# Nanobody mutations at an interface with RsfS

The target was the ribosomal silencing factor RsfS from Lachnospiraceae.

Target sequence: MEKEESRKLAAIAVGALEDKLGRDIKVIEIDEISPLADYFVIATGRNVNQTDAMVEATMEAAEKAGFSPDHIEGHKNGNWTLIDFKGVVVHVFDEEARGFYDLDRIWKDGKQIEPDEL

Starting nanobody, numbered sequentially along the chain: EVQLVESGGGQVETGGSLRLSCQASGSTSSIRLTAWFRQRPGKEREFVATIFGYTGLTTYGSSVKGRFTISRDNAKSTVYLQMNSLKPEDTAVYYCYAPLPGGNSWGQGTQVTVSS

The two are predicted to dock like this:
Amino acid sequence: MEKEESRKLAAIAVGALEDKLGRDIKVIEIDEISPLADYFVIATGRNVNQTDAMVEATMEAAEKAGFSPDHIEGHKNGNWTLIDFKGVVVHVFDEEARGFYDLDRIWKDGKQIEPDEL
Amino acid sequence: EVQLVESGGGQVETGGSLRLSCQASGSTSSIRLTAWFRQRPGKEREFVATIFGYTGLTTYGSSVKGRFTISRDNAKSTVYLQMNSLKPEDTAVYYCYAPLPGGNSWGQGTQVTVSS
């Protein structure tokens, strides 16, 4: 996946997550710290119903734009769903898991991008 | 409950290589990512590398990218850190970390010393 396509997909994912009222949405440019992906998109939902809706909206919006996930981990479990589109990896957490896994600390060397600047 | 045990630390000359191992035991199927952190003398713990347990996606701290490689052997429940082209500034205690429900899991650390 080309980096410009990854940036487009990251923007699509952010839009879908916002449409489902996702919170604490972060975009981290990771291509300089990862050989396998260009962006992480991270968001938080209040409960399993909201996180599920956020994941499904993200997958639906991505598919309409021609992007299919390579892998999905944790779907319908509610605490942490990972959607791997290759160039973009989307992480949807509930509030407890967002703090517990603390990806912000682990990825601090990535370049944070304001979601509206995609 | 999960326990993490690091091994493979030691002393090596500048330009040398070491391979660290982090072996997990217990409820290891609950691990969804494993990371290496290090604490250099007089510094805070800093991120080194992460591997996701299912996808195998990896990321690296900017100071080690291109020199260090994280990998996983699922059959052995072991995560490795291959450290090449070592520099004196890589001298640190290296910790394995696997965040888990009910509490974080850290190893006790293994010392890596890189001599000039």
């Amino acid at each position: 996946m080309e980096k410009e396509e990854s940036r487009k997909l990251a923007a699509i994912a952010v839009g879908a997550l916002e449409d489902k009222l996702g919170r604490d949405i972060k975009v981290i440019e990771i291509d300089e710290i990862s050989p396998l992906a260009d962006y992480f998109v991270i968001a938080t939902g209040r409960n399993v119903n909201q996180t599920d809706a956020m994941v499904e909206a993200t997958m639906e919006a991505a598919e309409k734009a021609g992007f299919s996930p390579d892998h999905i981990e944790g779907h319908k479990n509610g605490n942490w769903t990972l959607i791997d589109f290759k160039g973009v990896v989307v992480h949807v957490f509930d509030e407890e898991a967002r703090g517990f896994y603390d990806l912000d600390r682990i990825w601090k060397d990535g370049k944070q991008i304001e979601p509206d600047e995609l | 409950e999960v326990q993490l045990v690091e091994s493979g630390g030691g002393q090596v000359e500048t330009g040398g290589s070491l391979r660290l191992s982090c072996q997990a035991s217990g409820s290891t199927s609950s691990i969804r990512l494993t990371a290496w952190f290090r604490q250099r003398p007089g510094k805070e713990r800093e991120f080194v590398a992460t591997i996701f347990g299912y996808t195998g996606l990896t990321t690296y701290g900017s100071s080690v990218k291109g020199r260090f490689t994280i990998s996983r052997d699922n059959a052995k429940s072991t995560v490795y850190l291959q450290m090449n082209s070592l520099k004196p500034e890589d001298t640190a205690v290296y910790y394995c970390y696997a965040p888990l429900p009910g509490g974080n899991s850290w190893g006790q650390g293994t010392q890596v010393t890189v001599s000039s």

All structures and outcomes here were computed predictions, untested by experiment.

## CDR3 and CDR2 contacts

In trial 1, p.Pro99Ala made the nanobody a poorer predicted binder than the starting design. This CDR3 proline had rested against target Phe100 and Tyr101, whereas alanine reached only Tyr101, and binder Pro101 also lost target Phe100. Losing that aromatic ring may have outweighed the gains elsewhere, including a hydrogen bond from binder Leu100's backbone to target Tyr101. The mutation was dropped.

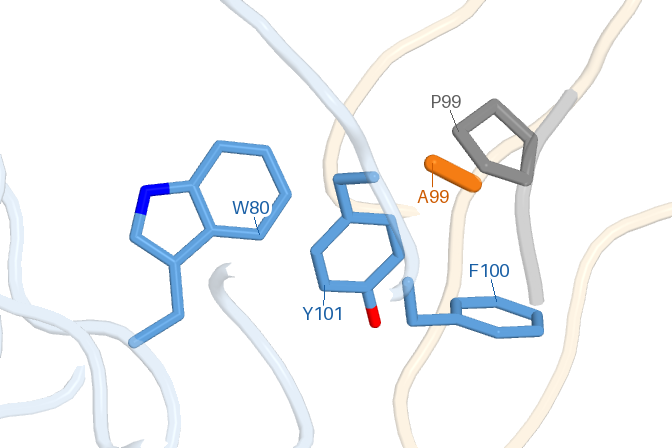
Close-up of p.Pro99Ala with target Trp80, Phe100 and Tyr101, showing the old side chain in gray, the new one in orange and target residues in blue. In every panel, a dashed line is a polar contact in that particular model; only those that persist from model to model count as bonds in the text.

Following p.Leu57Trp, p.Thr58Glu, p.Thr59Val and p.Tyr97Ile in trial 2, predicted binding was greatly reduced. The variant could not be placed reliably, leaving no new contacts to inspect. In CDR2, Leu57 had touched target Leu36 and Phe40, Thr58 had made a backbone hydrogen bond to target Ser34, and Thr59 had met target Ser34, Phe40 and Trp107. Remodelling this stretch may have spoiled its fit.

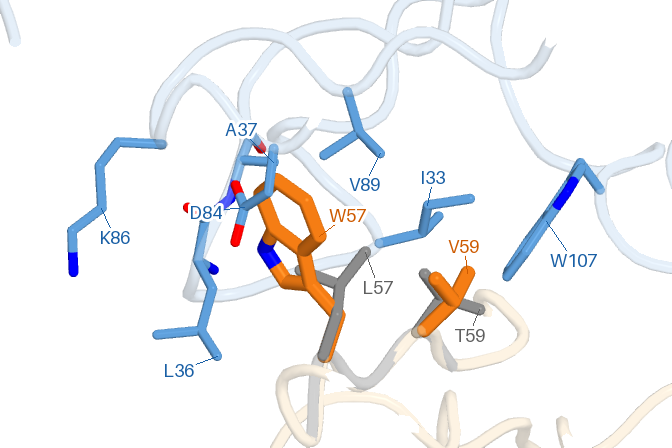
The p.Leu57Trp and p.Thr59Val mutations laid onto the earlier pose, near target Ile33, Leu36 and Trp107.

Trial 3 scored p.Tyr54Gly, and the predicted verdict was beneficial. The CDR2 tyrosine had leaned on target Glu73, while glycine only grazed target His71 and Glu73. Binder Thr55 gained target Leu82, although binder Leu57 lost target Leu36. Removing the ring perhaps let the loop settle more comfortably against the target's strands. This became the working design.

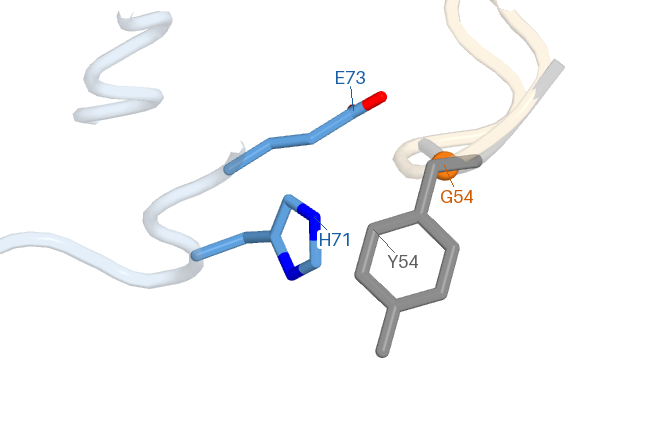
The p.Tyr54Gly mutation beside target His71 and Glu73.

Relative to the working design, trial 4's p.Leu33Phe, p.Leu57Asn, p.Thr58Leu and p.Pro99Leu made a far poorer predicted binder. No dependable binding mode emerged. Binder Leu33 had touched target Trp80, Leu57 target Phe40, and Pro99 target Phe100 and Tyr101. Extra bulk or added polarity against these aromatic rings could each have hurt, but the trial could not separate them.

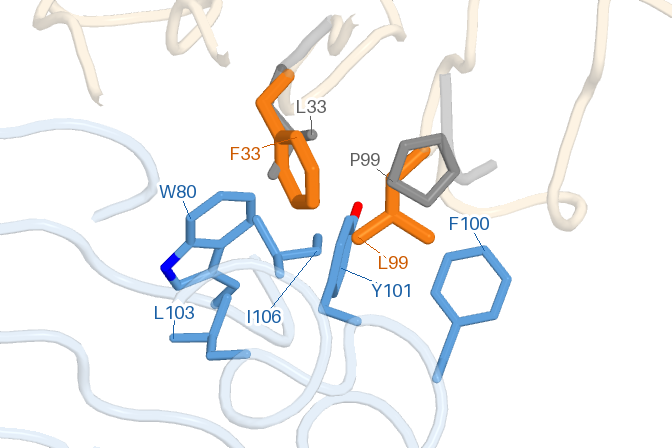
The p.Pro99Leu and p.Leu33Phe mutations overlaid on the earlier pose, with target Trp80, Phe100, Tyr101 and Ile106.

After p.Pro101Ile in trial 5, predicted binding was essentially unaltered. The CDR3 proline had touched only target Phe100, and isoleucine added target Asn79, Ala97 and Tyr101. The contacts did not explain why broader coverage brought no benefit, and the working design kept proline.

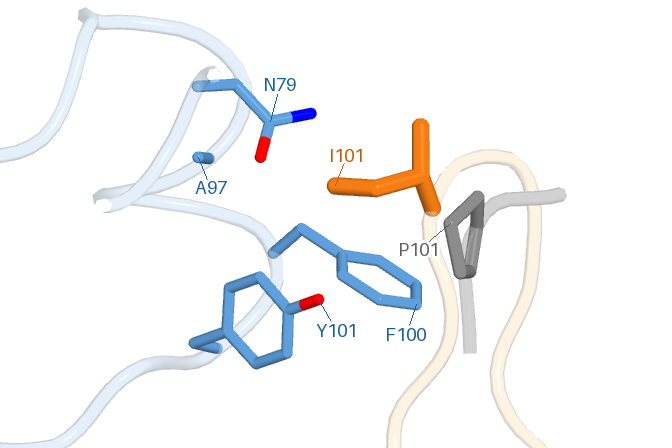
The p.Pro101Ile mutation among target Asn79, Ala97, Phe100 and Tyr101.

## CDR1 and the target's strands

Trial 6 combined p.Arg32Ile, p.Phe52Tyr, p.Pro99Ala and p.Gly102Tyr, and the predicted effect was detrimental. In CDR1, Arg32 had formed a salt bridge with target Glu73 and a hydrogen bond to target Trp80's backbone, whereas isoleucine merely rested on Trp80. Binder Tyr52 kept target Leu82 and His91 but lost phenylalanine's contacts with Phe40, Trp80 and Trp107. Binder Ala99 again missed target Phe100. These losses plausibly outweighed binder Tyr102's new contacts with target Asn79, Glu96 and Tyr101.

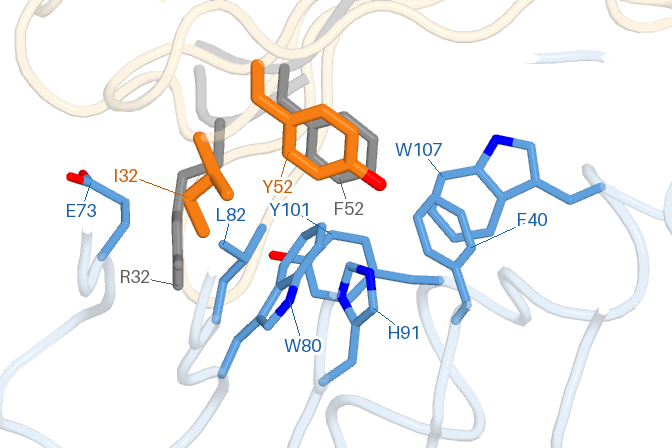
The p.Phe52Tyr and p.Arg32Ile mutations with target Phe40, Glu73, Trp80, Leu82 and His91.

In trial 7, p.Arg32Met, p.Phe52Tyr, p.Gly102Tyr and p.Asn104His made a better predicted binder than the working design. Methionine also gave up the salt bridge, but its long, flexible side chain lay along target Glu73, Gly74, His75 and Trp80. This time binder Tyr52 retained target Phe40 and hydrogen-bonded to target His91. In CDR3, Tyr102 reached target Asn77, and His104 sat against target Phe100, which asparagine had only brushed.

Both tyrosines had appeared in trial 6, so the difference presumably came from methionine, histidine, the retained Pro99 or some combination. All four mutations were carried forward.

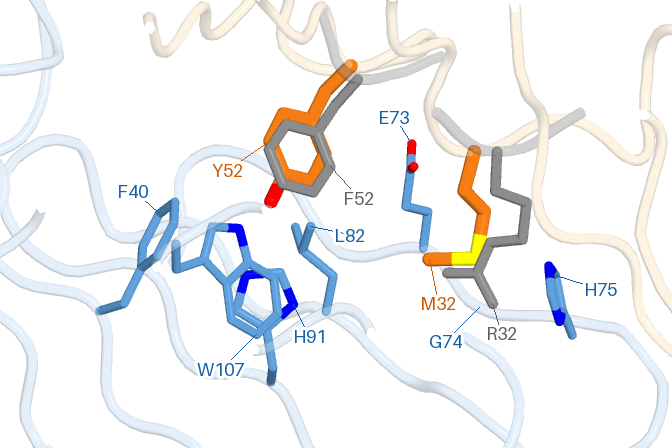
The p.Phe52Tyr and p.Arg32Met mutations with target Phe40, Glu73, Gly74, His75 and His91.

## CDR3 and the target's loops

Following p.Tyr52Gly, p.Tyr97Phe, p.Leu100Asp and p.Pro101Thr in trial 8, predicted binding fell sharply. The complex was too uncertain to interpret. Glycine removed the ring that had covered target Phe40, Leu82 and His91, a plausible cause. However, binder Pro101 had by then been touching target His75 and making backbone hydrogen bonds to target Asn77 and Asn79, so the CDR3 changes were also suspects.

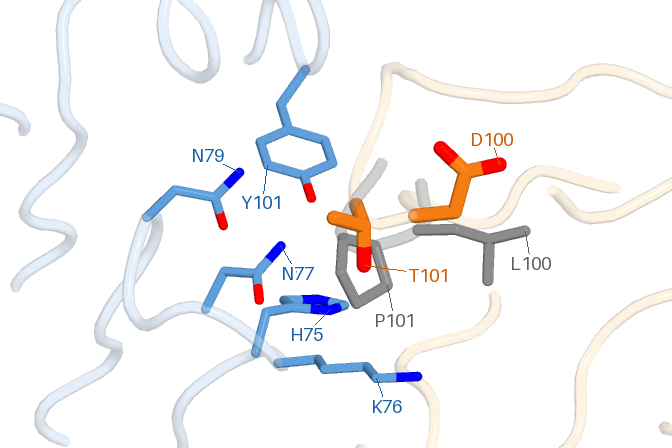
The p.Pro101Thr and p.Leu100Asp mutations near target His75, Asn77, Asn79 and Tyr101.

Trial 9 scored p.Leu57Gly, p.Pro101Gly, p.Gly103Glu and p.His104Asp, with a strongly detrimental predicted verdict. No trustworthy placement was found. The glycines removed side chains that had met target Leu36, Phe40 and His75, and may have loosened both binder loops. The acids introduced charge near target Phe100, whose ring could offer it little compensation.

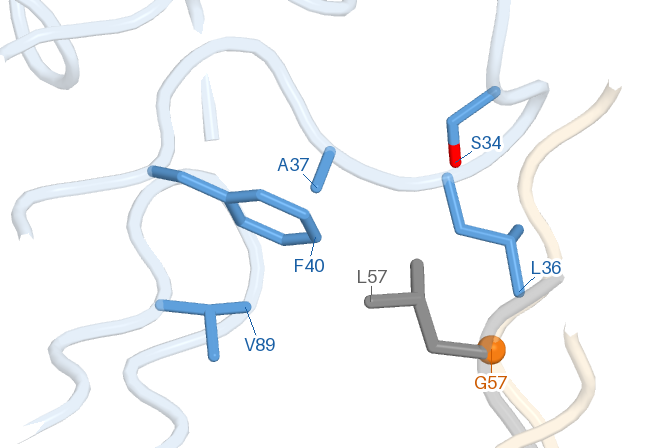
The p.Leu57Gly mutation set onto the earlier pose, near target Leu36, Ala37 and Phe40.

Compared with the working design, trial 10's p.Thr55Gly, p.Pro99Phe, p.Pro101Thr and p.Tyr102Gly gave a much poorer predicted binder. Its orientation remained unresolved. Binder Thr55 had touched target His71 and Asp84, and binder Tyr102 target Asn77, so the glycines stripped away contacting side chains. Phenylalanine may also have been too large where binder Pro99 had nestled against target Trp80 and Tyr101.

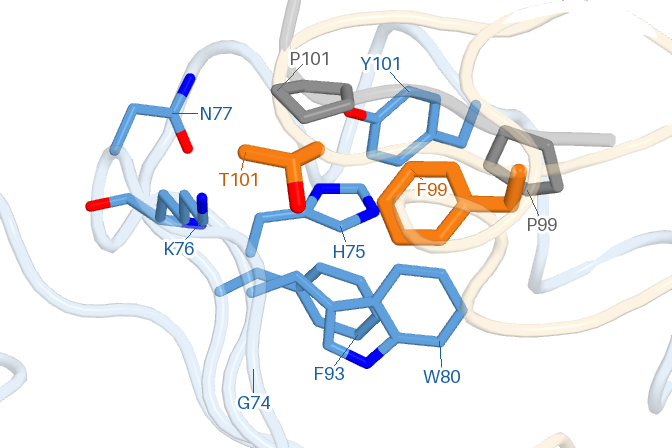
The p.Pro99Phe and p.Pro101Thr mutations superimposed on the earlier pose, with target His75, Asn77, Trp80 and Tyr101.

After p.Leu100Tyr in trial 11, predicted binding was reduced. Both residues hydrogen-bonded to target Tyr101 through their backbone, so the ring added no contact of its own. Binder Met32 and Pro101 lost target His75, and Pro101 also lost its bond to target Asn77. Despite gains elsewhere, the tyrosine seemed to shift this version of CDR3 unfavorably, and it was not kept.

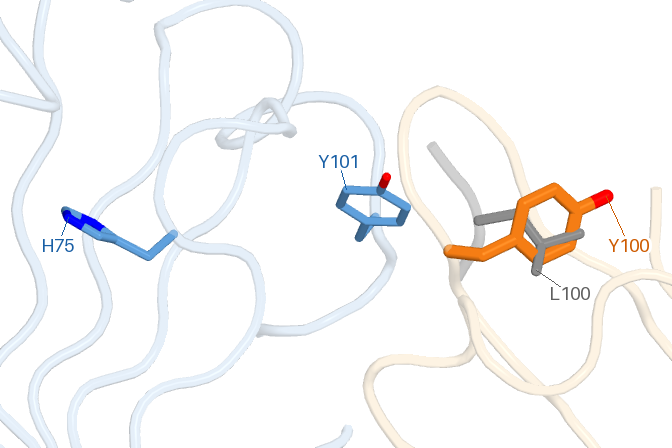
The p.Leu100Tyr mutation with target His75 and Tyr101.

Trial 12 tested p.Ser30Arg, p.Tyr52His, p.Gly56Ser and p.Tyr102Ser, and the predicted effect was severely detrimental. No credible complex resulted. Binder Ser30 and Gly56 had only skimmed target His75 and Leu36, respectively, while binder Tyr102 had met target Asn77. The smaller, more polar histidine may have covered target Phe40 and Leu82 poorly, though no mutation could be singled out.

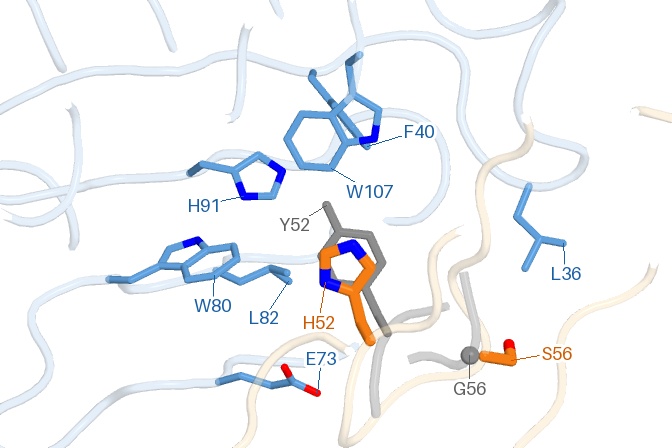
The p.Tyr52His and p.Gly56Ser mutations near target Leu36, Phe40, Leu82 and His91.

In trial 13, p.Gly54Glu, p.Pro99Ala, p.Pro101Asn and p.His104Asn made a poorer predicted binder than the working design. Binder Ala99 and Asn104 preserved their predecessors' contacts. Binder Glu54 kept a backbone bond to target Glu73 and reached target His71, but brought a negative charge near that acid. Binder Asn101 held target Asn79 while losing His75 and Asn77, and binder Tyr102 lost target Asn77 too. Charge repulsion or a looser hold on this loop could have accounted for the decline.

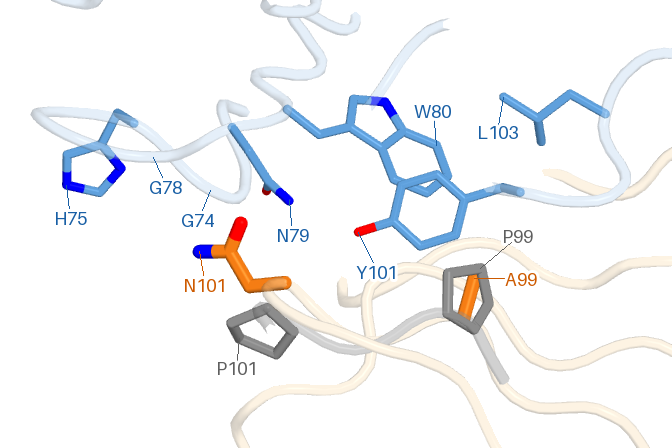
The p.Pro101Asn and p.Pro99Ala mutations with target His75, Asn79, Trp80 and Tyr101.

## CDR2 and the hydrophobic surface

Following p.Thr50Phe in trial 14, predicted binding was drastically reduced. The variant had no convincing placement on the target. This CDR2 threonine had made only light contact with target Ile106, but that need not have meant spare room. A phenyl ring probably crowded the interface or the binder's own neighboring side chains.

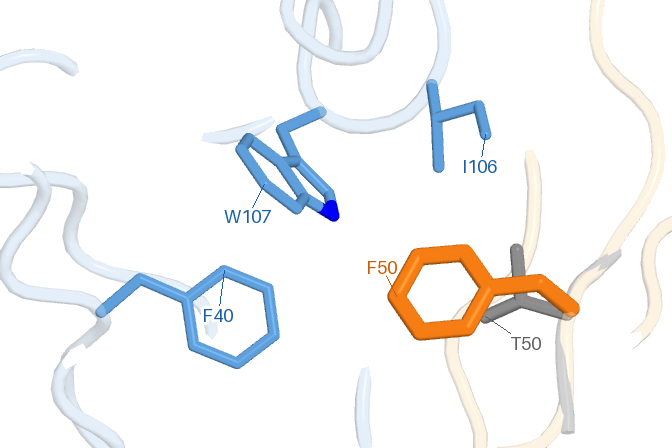
The p.Thr50Phe mutation laid onto the earlier pose, with target Phe40, Ile106 and Trp107.

Trial 15 scored p.Thr58Trp, p.Pro99Ala, p.Leu100Tyr and p.Pro101Leu, and the predicted verdict was beneficial. Binder Trp58 kept the backbone bond to target Ser34 and added contacts with target Pro35 and Leu36, a nonpolar surface suited to a broad ring. Binder Leu101 traded proline's His75 contact and backbone bonds for side-chain contacts with target Asn77 and Trp80. Binder Ala99 and Tyr100 preserved the existing contacts, while binder Tyr52's hydrogen bond moved from target His91 to Trp107.

Both p.Pro99Ala and p.Leu100Tyr had been unfavorable alone in earlier designs. Either the other mutations outweighed their cost or the altered loop accommodated them. All four entered the working design.

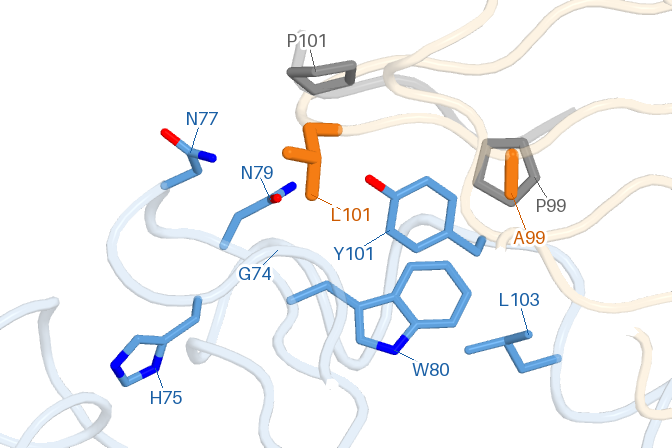
The p.Pro101Leu and p.Pro99Ala mutations with target Asn77, Asn79, Trp80 and Tyr101.

Relative to that working design, p.Leu57Asn in trial 16 made a far poorer predicted binder. The complex could no longer be modelled with confidence. Leucine had lain against target Leu36 and Phe40, and asparagine is similar in size but polar, which suggested that hydrophobic character mattered here. Leucine stayed.

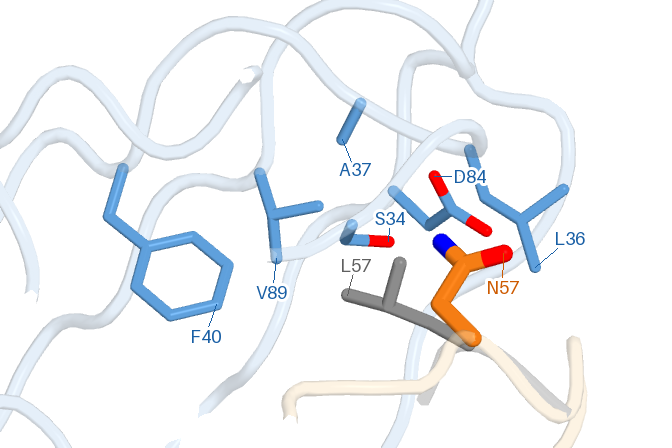
The p.Leu57Asn mutation overlaid on the earlier pose, near target Leu36, Ala37 and Phe40.

## What RsfS wants from a binder

The best design came from trial 15 and carried the mutations accepted in trials 3, 7 and 15. It was predicted to bind far better than the start, with moderate confidence in its interface.

Final nanobody: EVQLVESGGGQVETGGSLRLSCQASGSTSSIMLTAWFRQRPGKEREFVATIYGGTGLWTYGSSVKGRFTISRDNAKSTVYLQMNSLKPEDTAVYYCYAAYLYGHSWGQGTQVTVSS

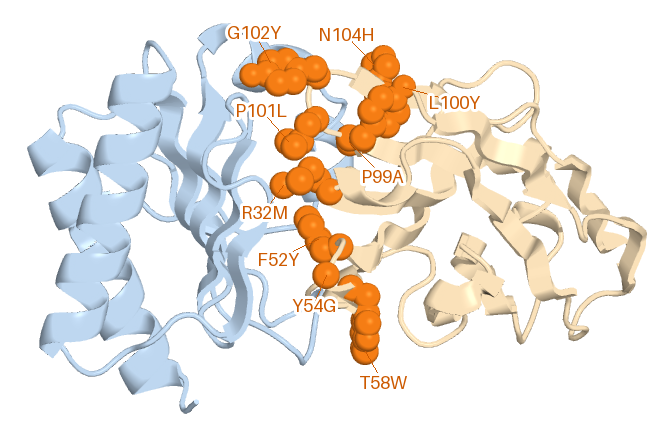
The whole final complex, with the target in pale blue, the binder in pale orange and side chains differing from the start as orange spheres.

In CDR2, the predictions favored leucine at binder position 57 against target Leu36 and Phe40, a small residue at 50 beside target Ile106, and glycine at 54 beside target Glu73. Single mutations supported each preference. Grouped mutations also pointed to phenylalanine or tyrosine at 52, over target Phe40, Leu82 and His91, and tryptophan at 58, over target Pro35 and Leu36. Backbone bonds from binder residues 58 and 60 to target Ser34 and Ile33 were present in both the starting and final designs.

Around target Trp80 and Tyr101, the favored design used nonpolar side chains: Met32, Leu33, Ala99 and Leu101. The starting salt bridge proved dispensable in the models. Binder Tyr102 and His104 met the target's Asn77 loop and Phe100, respectively, while framework Phe37 and Phe47 covered target Arg105 and Ile106.

The predictions argued most clearly against a polar residue at binder position 57 and bulky rings at 50 or 54. With less certainty, they disfavored shrinking residue 52, enlarging residue 99 or adding acids to CDR3, and changes at 99 and 100 were best judged together with the rest of that loop.